Researcher: The target is a GNAT family acetyltransferase: MKYQISVAEIQDTETLVQFQLAMAQESEGTQLDYVTVREGVKNAIEDESKAIYLIARNEDNEAIGSLMLTTEWSDWNNTRYYWIQSVYVHPEFRRQGVFRELFEFARVIAENDNAGALRLYVDKENIVAQKVYQSLGMHDSHYLMYEL

The starting nanobody is: QVQLQESGGGLVQPGSSLRLSCAASGFSLRLYYMHWVRQAPGKGPEWVSIISQVGDITNYATSVKGRFSISRDNPSKTLYLQMNSLRPEDSAVYYCARPRVLRYSPDDPTGDYDYRGQGTQVTVSS

Predicted starting complex, target first:
């Protein structure tokens, strides 16, 4: 394998925090509060009911990308849906299959838990990301997302 | 704090059976392929068996195929090794082991484990 995927553990906290700070700045021009993100990442690593982080490393053992999985319960289908969130790939390693490897492990985790779906949301105007997701076999959903 | 605790070893005669258990805590066992590894006195570690995350795929070292069976119970966070038709050359300390990285297939061998337990001794002699 070109990249190694592992489940993040407590020693990966700072790496994941830096990835999230970088993602927010690059994608939305938003400067996240470091302390809030650090505690959020730490709390999620320490409690799998909150989330599972996957981290990708290259052949030099450098962390080059990550994603977070969360779940929701569907009472209609008596199963969980999995959500891919907080995706980041270091700029120097983009377009080299890093997200594809992370996605495939996320798919396996969801399948092993009998998930009803593996989902994500993406900015309506981010056509590049949408095409990547379609190339991985995903399709749009018939739902709109509303928030207060 | 990842912990693995093996049990079920003992002193038995050739041809006997034993069932080893491995209790896991401090991590999500269901996310990992898991292994059994053994180490005889004066020798290096020897890979014995691997099992997929839900137990649907298994593989074994040629020396134990047909005699040993690996299984798991994810709700109880427990891994098992059923050992039948034991031979003197099976005498070793047996460890369950967690791989450092996630795997797609049991045919892709990896000896890079980040955790193992203290082990349980199996001794086969008449």

Where do they meet?

Modeller: All structures and binding effects here are predictions, with no binder made or tested. Numbering is sequential along each chain, not by antibody convention. The site has a hydrophobic centre, including target Val7, Ile52, Phe105 and Ile109, bordered by acidic Glu9, Glu48 and Glu101. The binder reaches it mainly through its CDR1 and CDR3 loops.

Researcher: What does histidine in place of Arg98, in CDR3, do?

Modeller: Predicted affinity falls sharply. Arginine forms a salt bridge with target Glu9, and the variant cannot be placed reliably. Histidine, shorter and mostly neutral, probably cannot sustain that pairing.

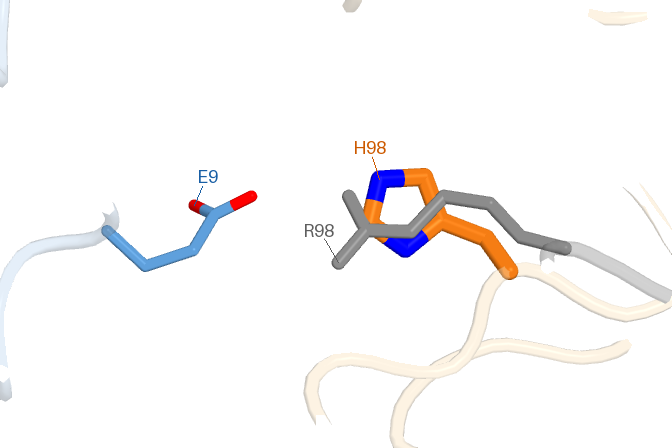
Histidine in place of Arg98 near target Glu9, with the old side chain gray, the new orange and the target blue. These views use one predicted model apiece and draw its polar contacts as dashes; the text goes by what most predictions agree on, which may be fewer bonds.

Researcher: And leucine in place of Val54 in CDR2, with lysine in place of Arg100 and phenylalanine in place of Tyr104 in CDR3?

Modeller: The modelled interface deteriorates badly, leaving no dependable arrangement. Originally, Val54 rests against target Asn112, Arg100 grazes Ser6, and Tyr104 hydrogen-bonds to Glu101. Losing the tyrosine hydroxyl may matter, but this trial cannot apportion blame.

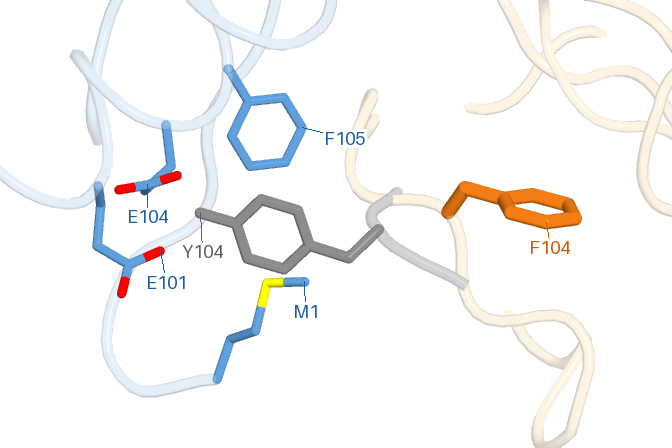
Phenylalanine in place of Tyr104, overlaid on the earlier pose near target Glu101, Glu104 and Phe105.

Researcher: What about isoleucine in place of Leu102 and tyrosine in place of Arg103, both in CDR3?

Modeller: Computed binding goes far down, and the placement becomes uncertain. Leu102 makes a backbone hydrogen bond with target Ile5 and nestles against Val7 and Phe105, which binder Arg103 only brushes. Isoleucine branches closer to the backbone and might disturb that fit.

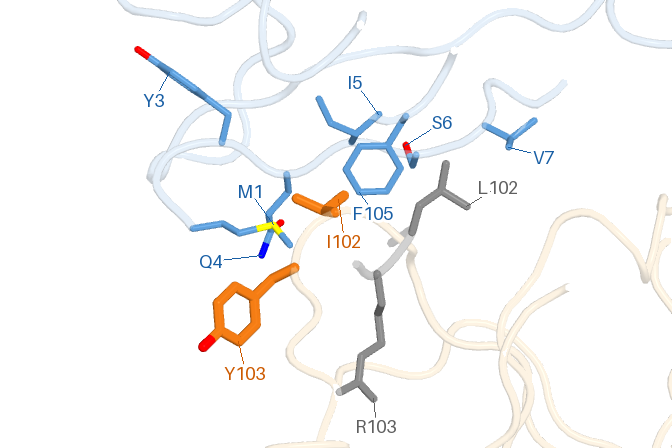
Isoleucine in place of Leu102 and tyrosine in place of Arg103, overlaid on the earlier pose near target Ile5, Val7 and Phe105.

Researcher: Suppose those two changes come with leucine in place of Val54?

Modeller: Again there is a large predicted loss against the start, with no settled position. A bigger side chain by target Asn112 does not rescue the pair.

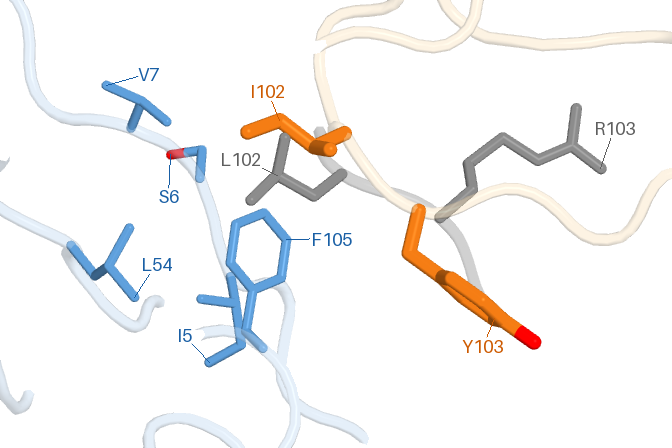
Isoleucine in place of Leu102 and tyrosine in place of Arg103, near target Ile5, Val7 and Phe105.

Researcher: How does phenylalanine in place of Val101, in CDR3, fare?

Modeller: Predicted affinity rises, making this the incumbent. Both residues lie against target Gln4, but the ring may cover it better. Binder Arg100 also gains a hydrogen bond to target Asn61, although it nears the similarly charged Arg57.

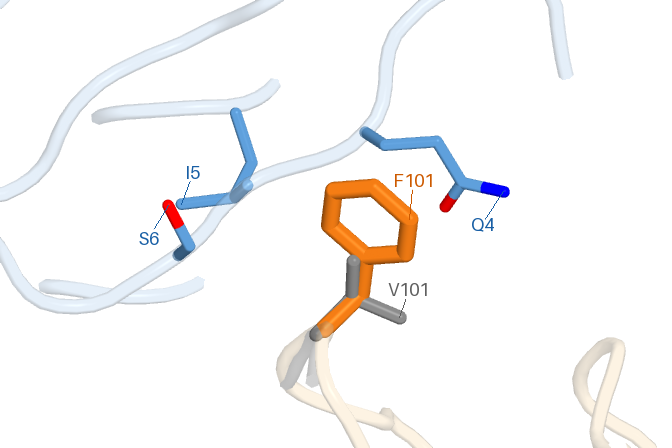
Phenylalanine in place of Val101, beside target Gln4, Ile5 and Ser6.

Researcher: Next, proline in place of Arg100 and asparagine in place of Tyr104?

Modeller: The modelled interaction gets much weaker, with no trustworthy placement. The old residues hydrogen-bond to target Asn61 and Glu101 respectively. Proline may distort the loop, while asparagine may be too short to reach.

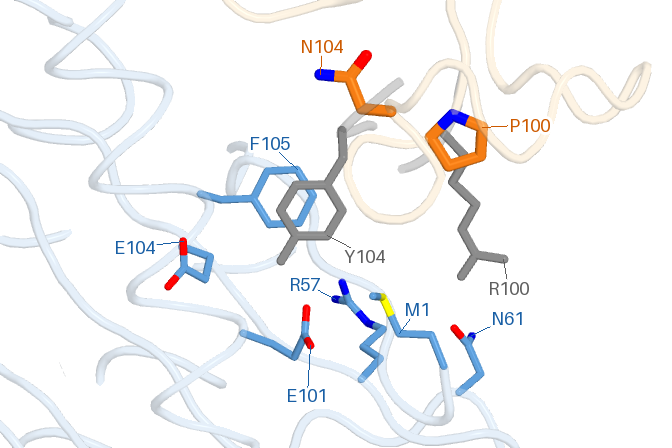
Proline in place of Arg100 and asparagine in place of Tyr104, overlaid on the earlier pose near target Asn61 and Glu101.

Researcher: And isoleucine in place of Arg103, alone?

Modeller: Computed binding goes down steeply, and the binder's position is unresolved. Arginine only skims target Phe105, so its contacts don't explain this. The earlier losses involving binder Leu102 could therefore owe something to position 103.

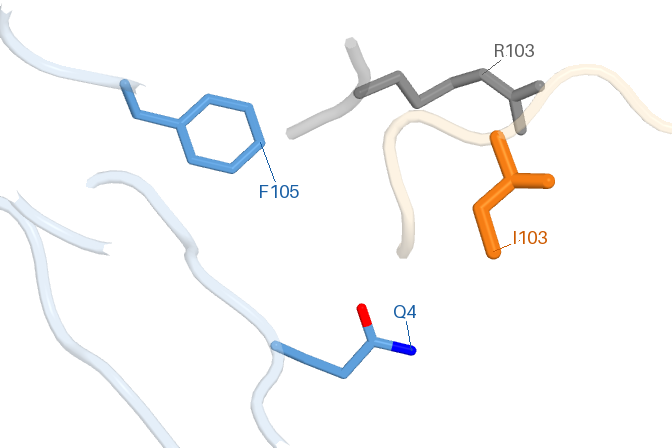
Isoleucine in place of Arg103, overlaid on the earlier pose near target Gln4 and Phe105.

Researcher: What of lysine in place of Tyr104, arginine in place of Asp108 and aspartate in place of Thr110, all in CDR3?

Modeller: The modelled interface improves, and all three join the incumbent. Lysine replaces the hydrogen bond to target Glu101 with a salt bridge while still lying against Phe105. That plausibly helps, though the other changes, which make no lasting target contact, may contribute.

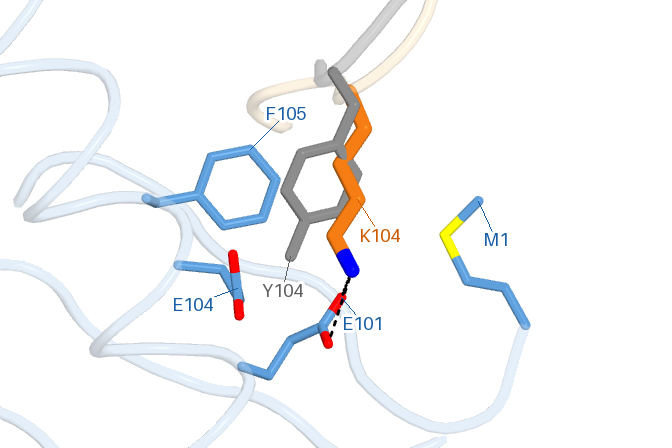
Lysine in place of Tyr104, near target Glu101, Glu104 and Phe105.

Researcher: Then tyrosine in place of Lys104, with serine in place of Asp110?

Modeller: That brings a large predicted loss. The salt bridge to target Glu101 reverts to a hydrogen bond, and binder position 110 still has no stable partner. This supports a positive charge at 104 without isolating it.

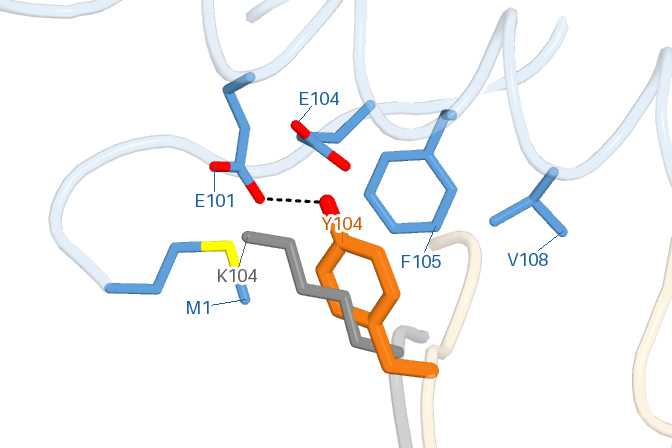
Tyrosine in place of Lys104, near target Glu101, Glu104 and Phe105.

Researcher: How about histidine in place of Tyr32 in CDR1 and glutamate in place of Ile57 in CDR2?

Modeller: Computed binding goes up, and both are carried forward. Histidine meets target Val7 as tyrosine does, and neither residue at binder position 57 consistently touches the target. Binder Leu102 regains contact with target Ser6, suggesting a subtle shift, but the cause is unclear.

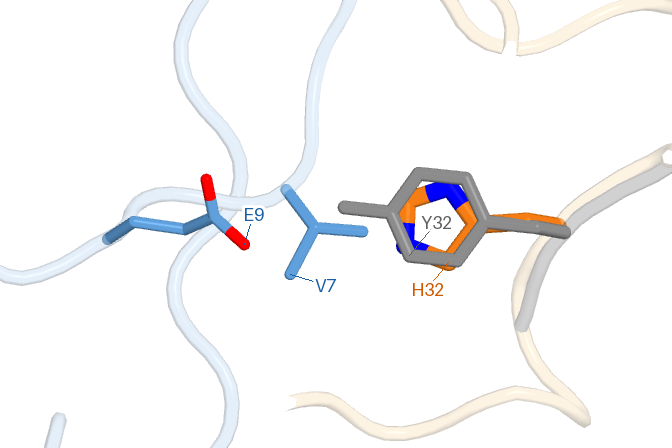
Histidine in place of Tyr32, near target Val7 and Glu9.

Researcher: And glycine in place of Phe101?

Modeller: Predicted affinity falls. Glycine scarcely reaches target Gln4 and Ile5, and binder Arg100 loses its hydrogen bond to Asn61. Like charges also separate, including binder Asp114 and target Glu9, but apparently that cannot offset removing the ring.

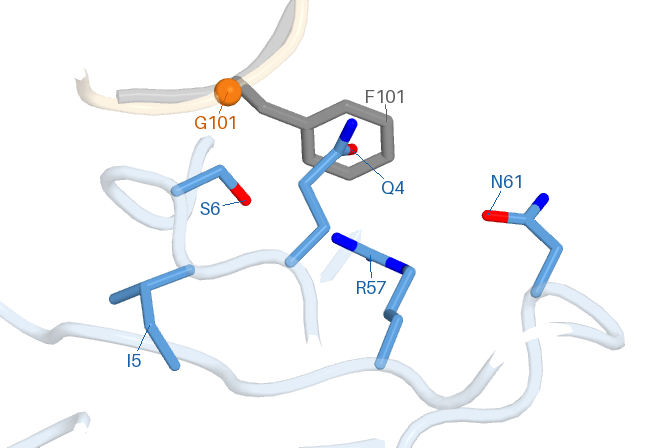
Glycine in place of Phe101, with target Gln4, Ile5, Arg57 and Asn61.

Researcher: What follows from valine in place of Leu102 and tryptophan in place of Tyr115, at CDR3's end?

Modeller: The modelled interaction becomes far weaker, with no convincing arrangement. Valine may underfill leucine's space by target Val7 and Phe105. Tyr115 only grazes target Glu9 and Gln11, though bulkier tryptophan could also interfere.

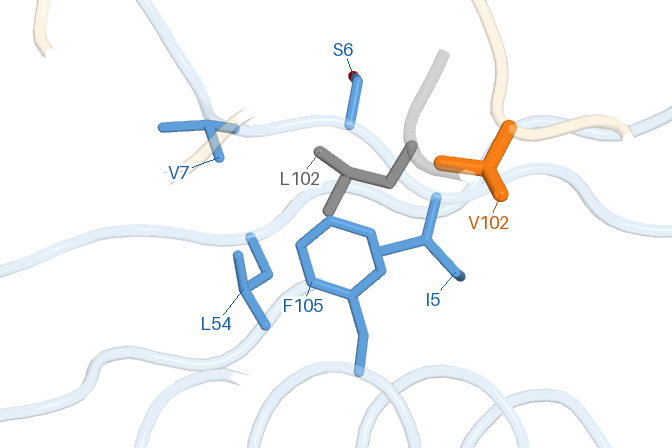
Valine in place of Leu102, near target Ile5, Val7 and Phe105.

Researcher: Consider methionine in place of Arg30, in CDR1, and histidine in place of Tyr115.

Modeller: The modelled interface deteriorates. The incumbent's Arg30 forms a salt bridge with target Glu48, whereas methionine leans against Asp113. His115 gains a hydrogen bond to target Glu9, while binder Leu102 loses its Ser6 contact. The lost charge pair may outweigh the additions.

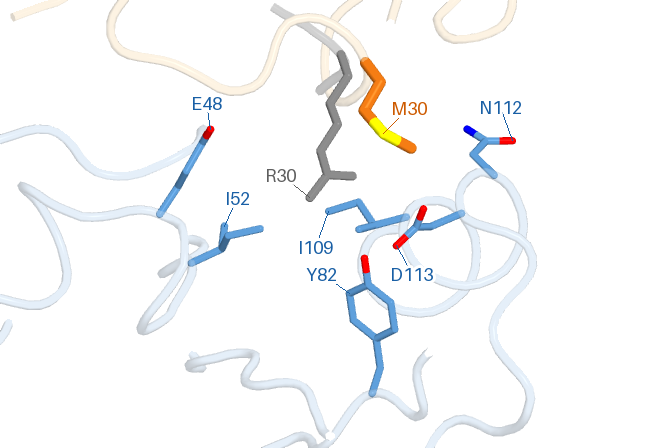
Methionine in place of Arg30, near target Glu48, Tyr82 and Asp113.

Researcher: What about glutamate in place of both Arg30 and Arg100, plus asparagine in place of Lys104?

Modeller: Predicted affinity falls a long way, and no clear placement emerges. The changes remove the salt-bridge partners of target Glu48 and Glu101, and the added negative charges probably repel this acidic site.

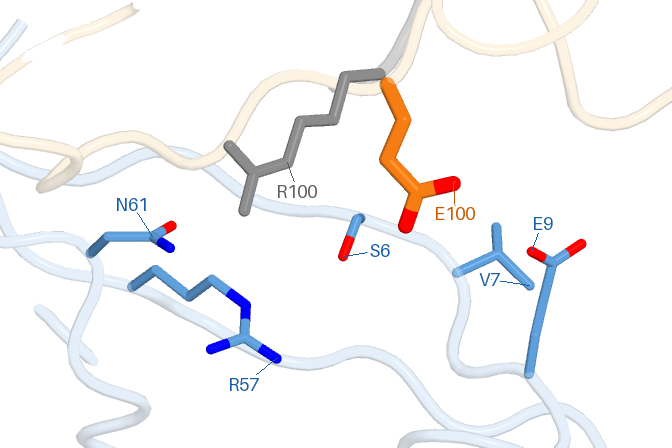
Glutamate in place of Arg100, overlaid on the earlier pose near target Glu9, Arg57 and Asn61.

Researcher: And tyrosine in place of Ser28 in CDR1, isoleucine in place of Gln53 in CDR2, and leucine in place of Arg100?

Modeller: Computed binding goes down heavily, leaving the geometry uncertain. In the incumbent, Ser28 and Arg100 hydrogen-bond to target Glu48 and Asn61, while Gln53 brushes Val108 and Asn112. Tyrosine may crowd serine's spot, and leucine's side chain cannot hydrogen-bond, but the effects are inseparable here.

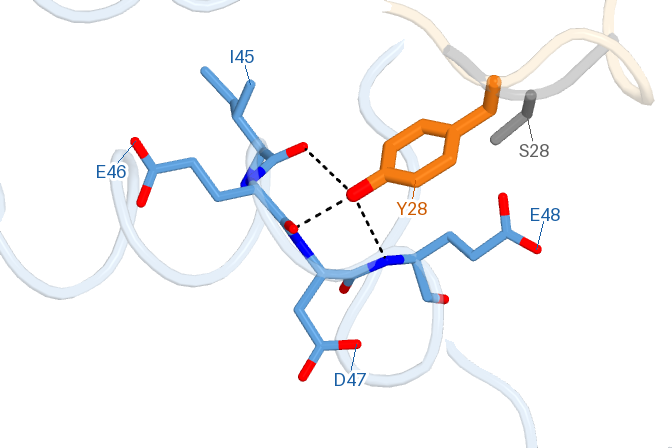
Tyrosine in place of Ser28, near target Glu46, Asp47 and Glu48.

Researcher: Which design comes out best overall?

Modeller: The incumbent carrying His32, Glu57, Phe101, Lys104, Arg108 and Asp110. Its computed binding is far above the start's, with moderate confidence in the interface. Its sequence is: QVQLQESGGGLVQPGSSLRLSCAASGFSLRLHYMHWVRQAPGKGPEWVSIISQVGDETNYATSVKGRFSISRDNPSKTLYLQMNSLRPEDSAVYYCARPRFLRKSPDRPDGDYDYRGQGTQVTVSS

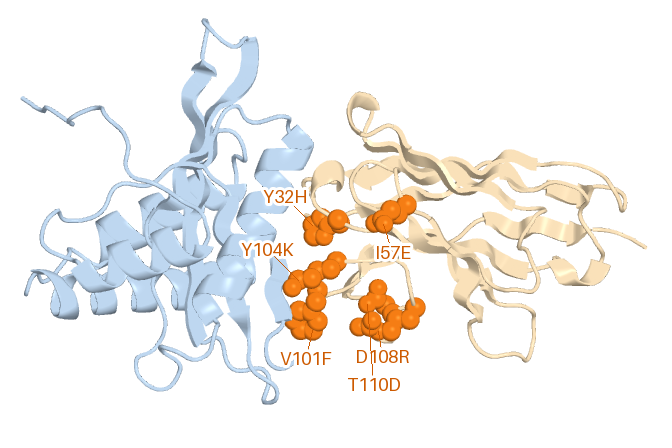
The final complex, with the target pale blue, the binder pale orange and side chains differing from the start as orange spheres.

Researcher: So what does this target want?

Modeller: The predictions favor hydrophobic contacts flanked by positive charges. Binder Leu31 covers target Val7, Ile52 and Ile109, Leu102 pairs its backbone with target Ile5, and phenylalanine at 101 suits target Gln4 better than valine or glycine. Around them, binder Arg30, Arg98 and Lys104 pair with target Glu48, Glu9 and Glu101, while binder Ser28 and Arg100 supply hydrogen bonds.

They also favor keeping Arg103, despite its sparse contacts, and avoiding neutral or acidic replacements for the salt-bridging residues. Isoleucine or valine at 102 looks unfavorable too, though that evidence comes only from combined changes.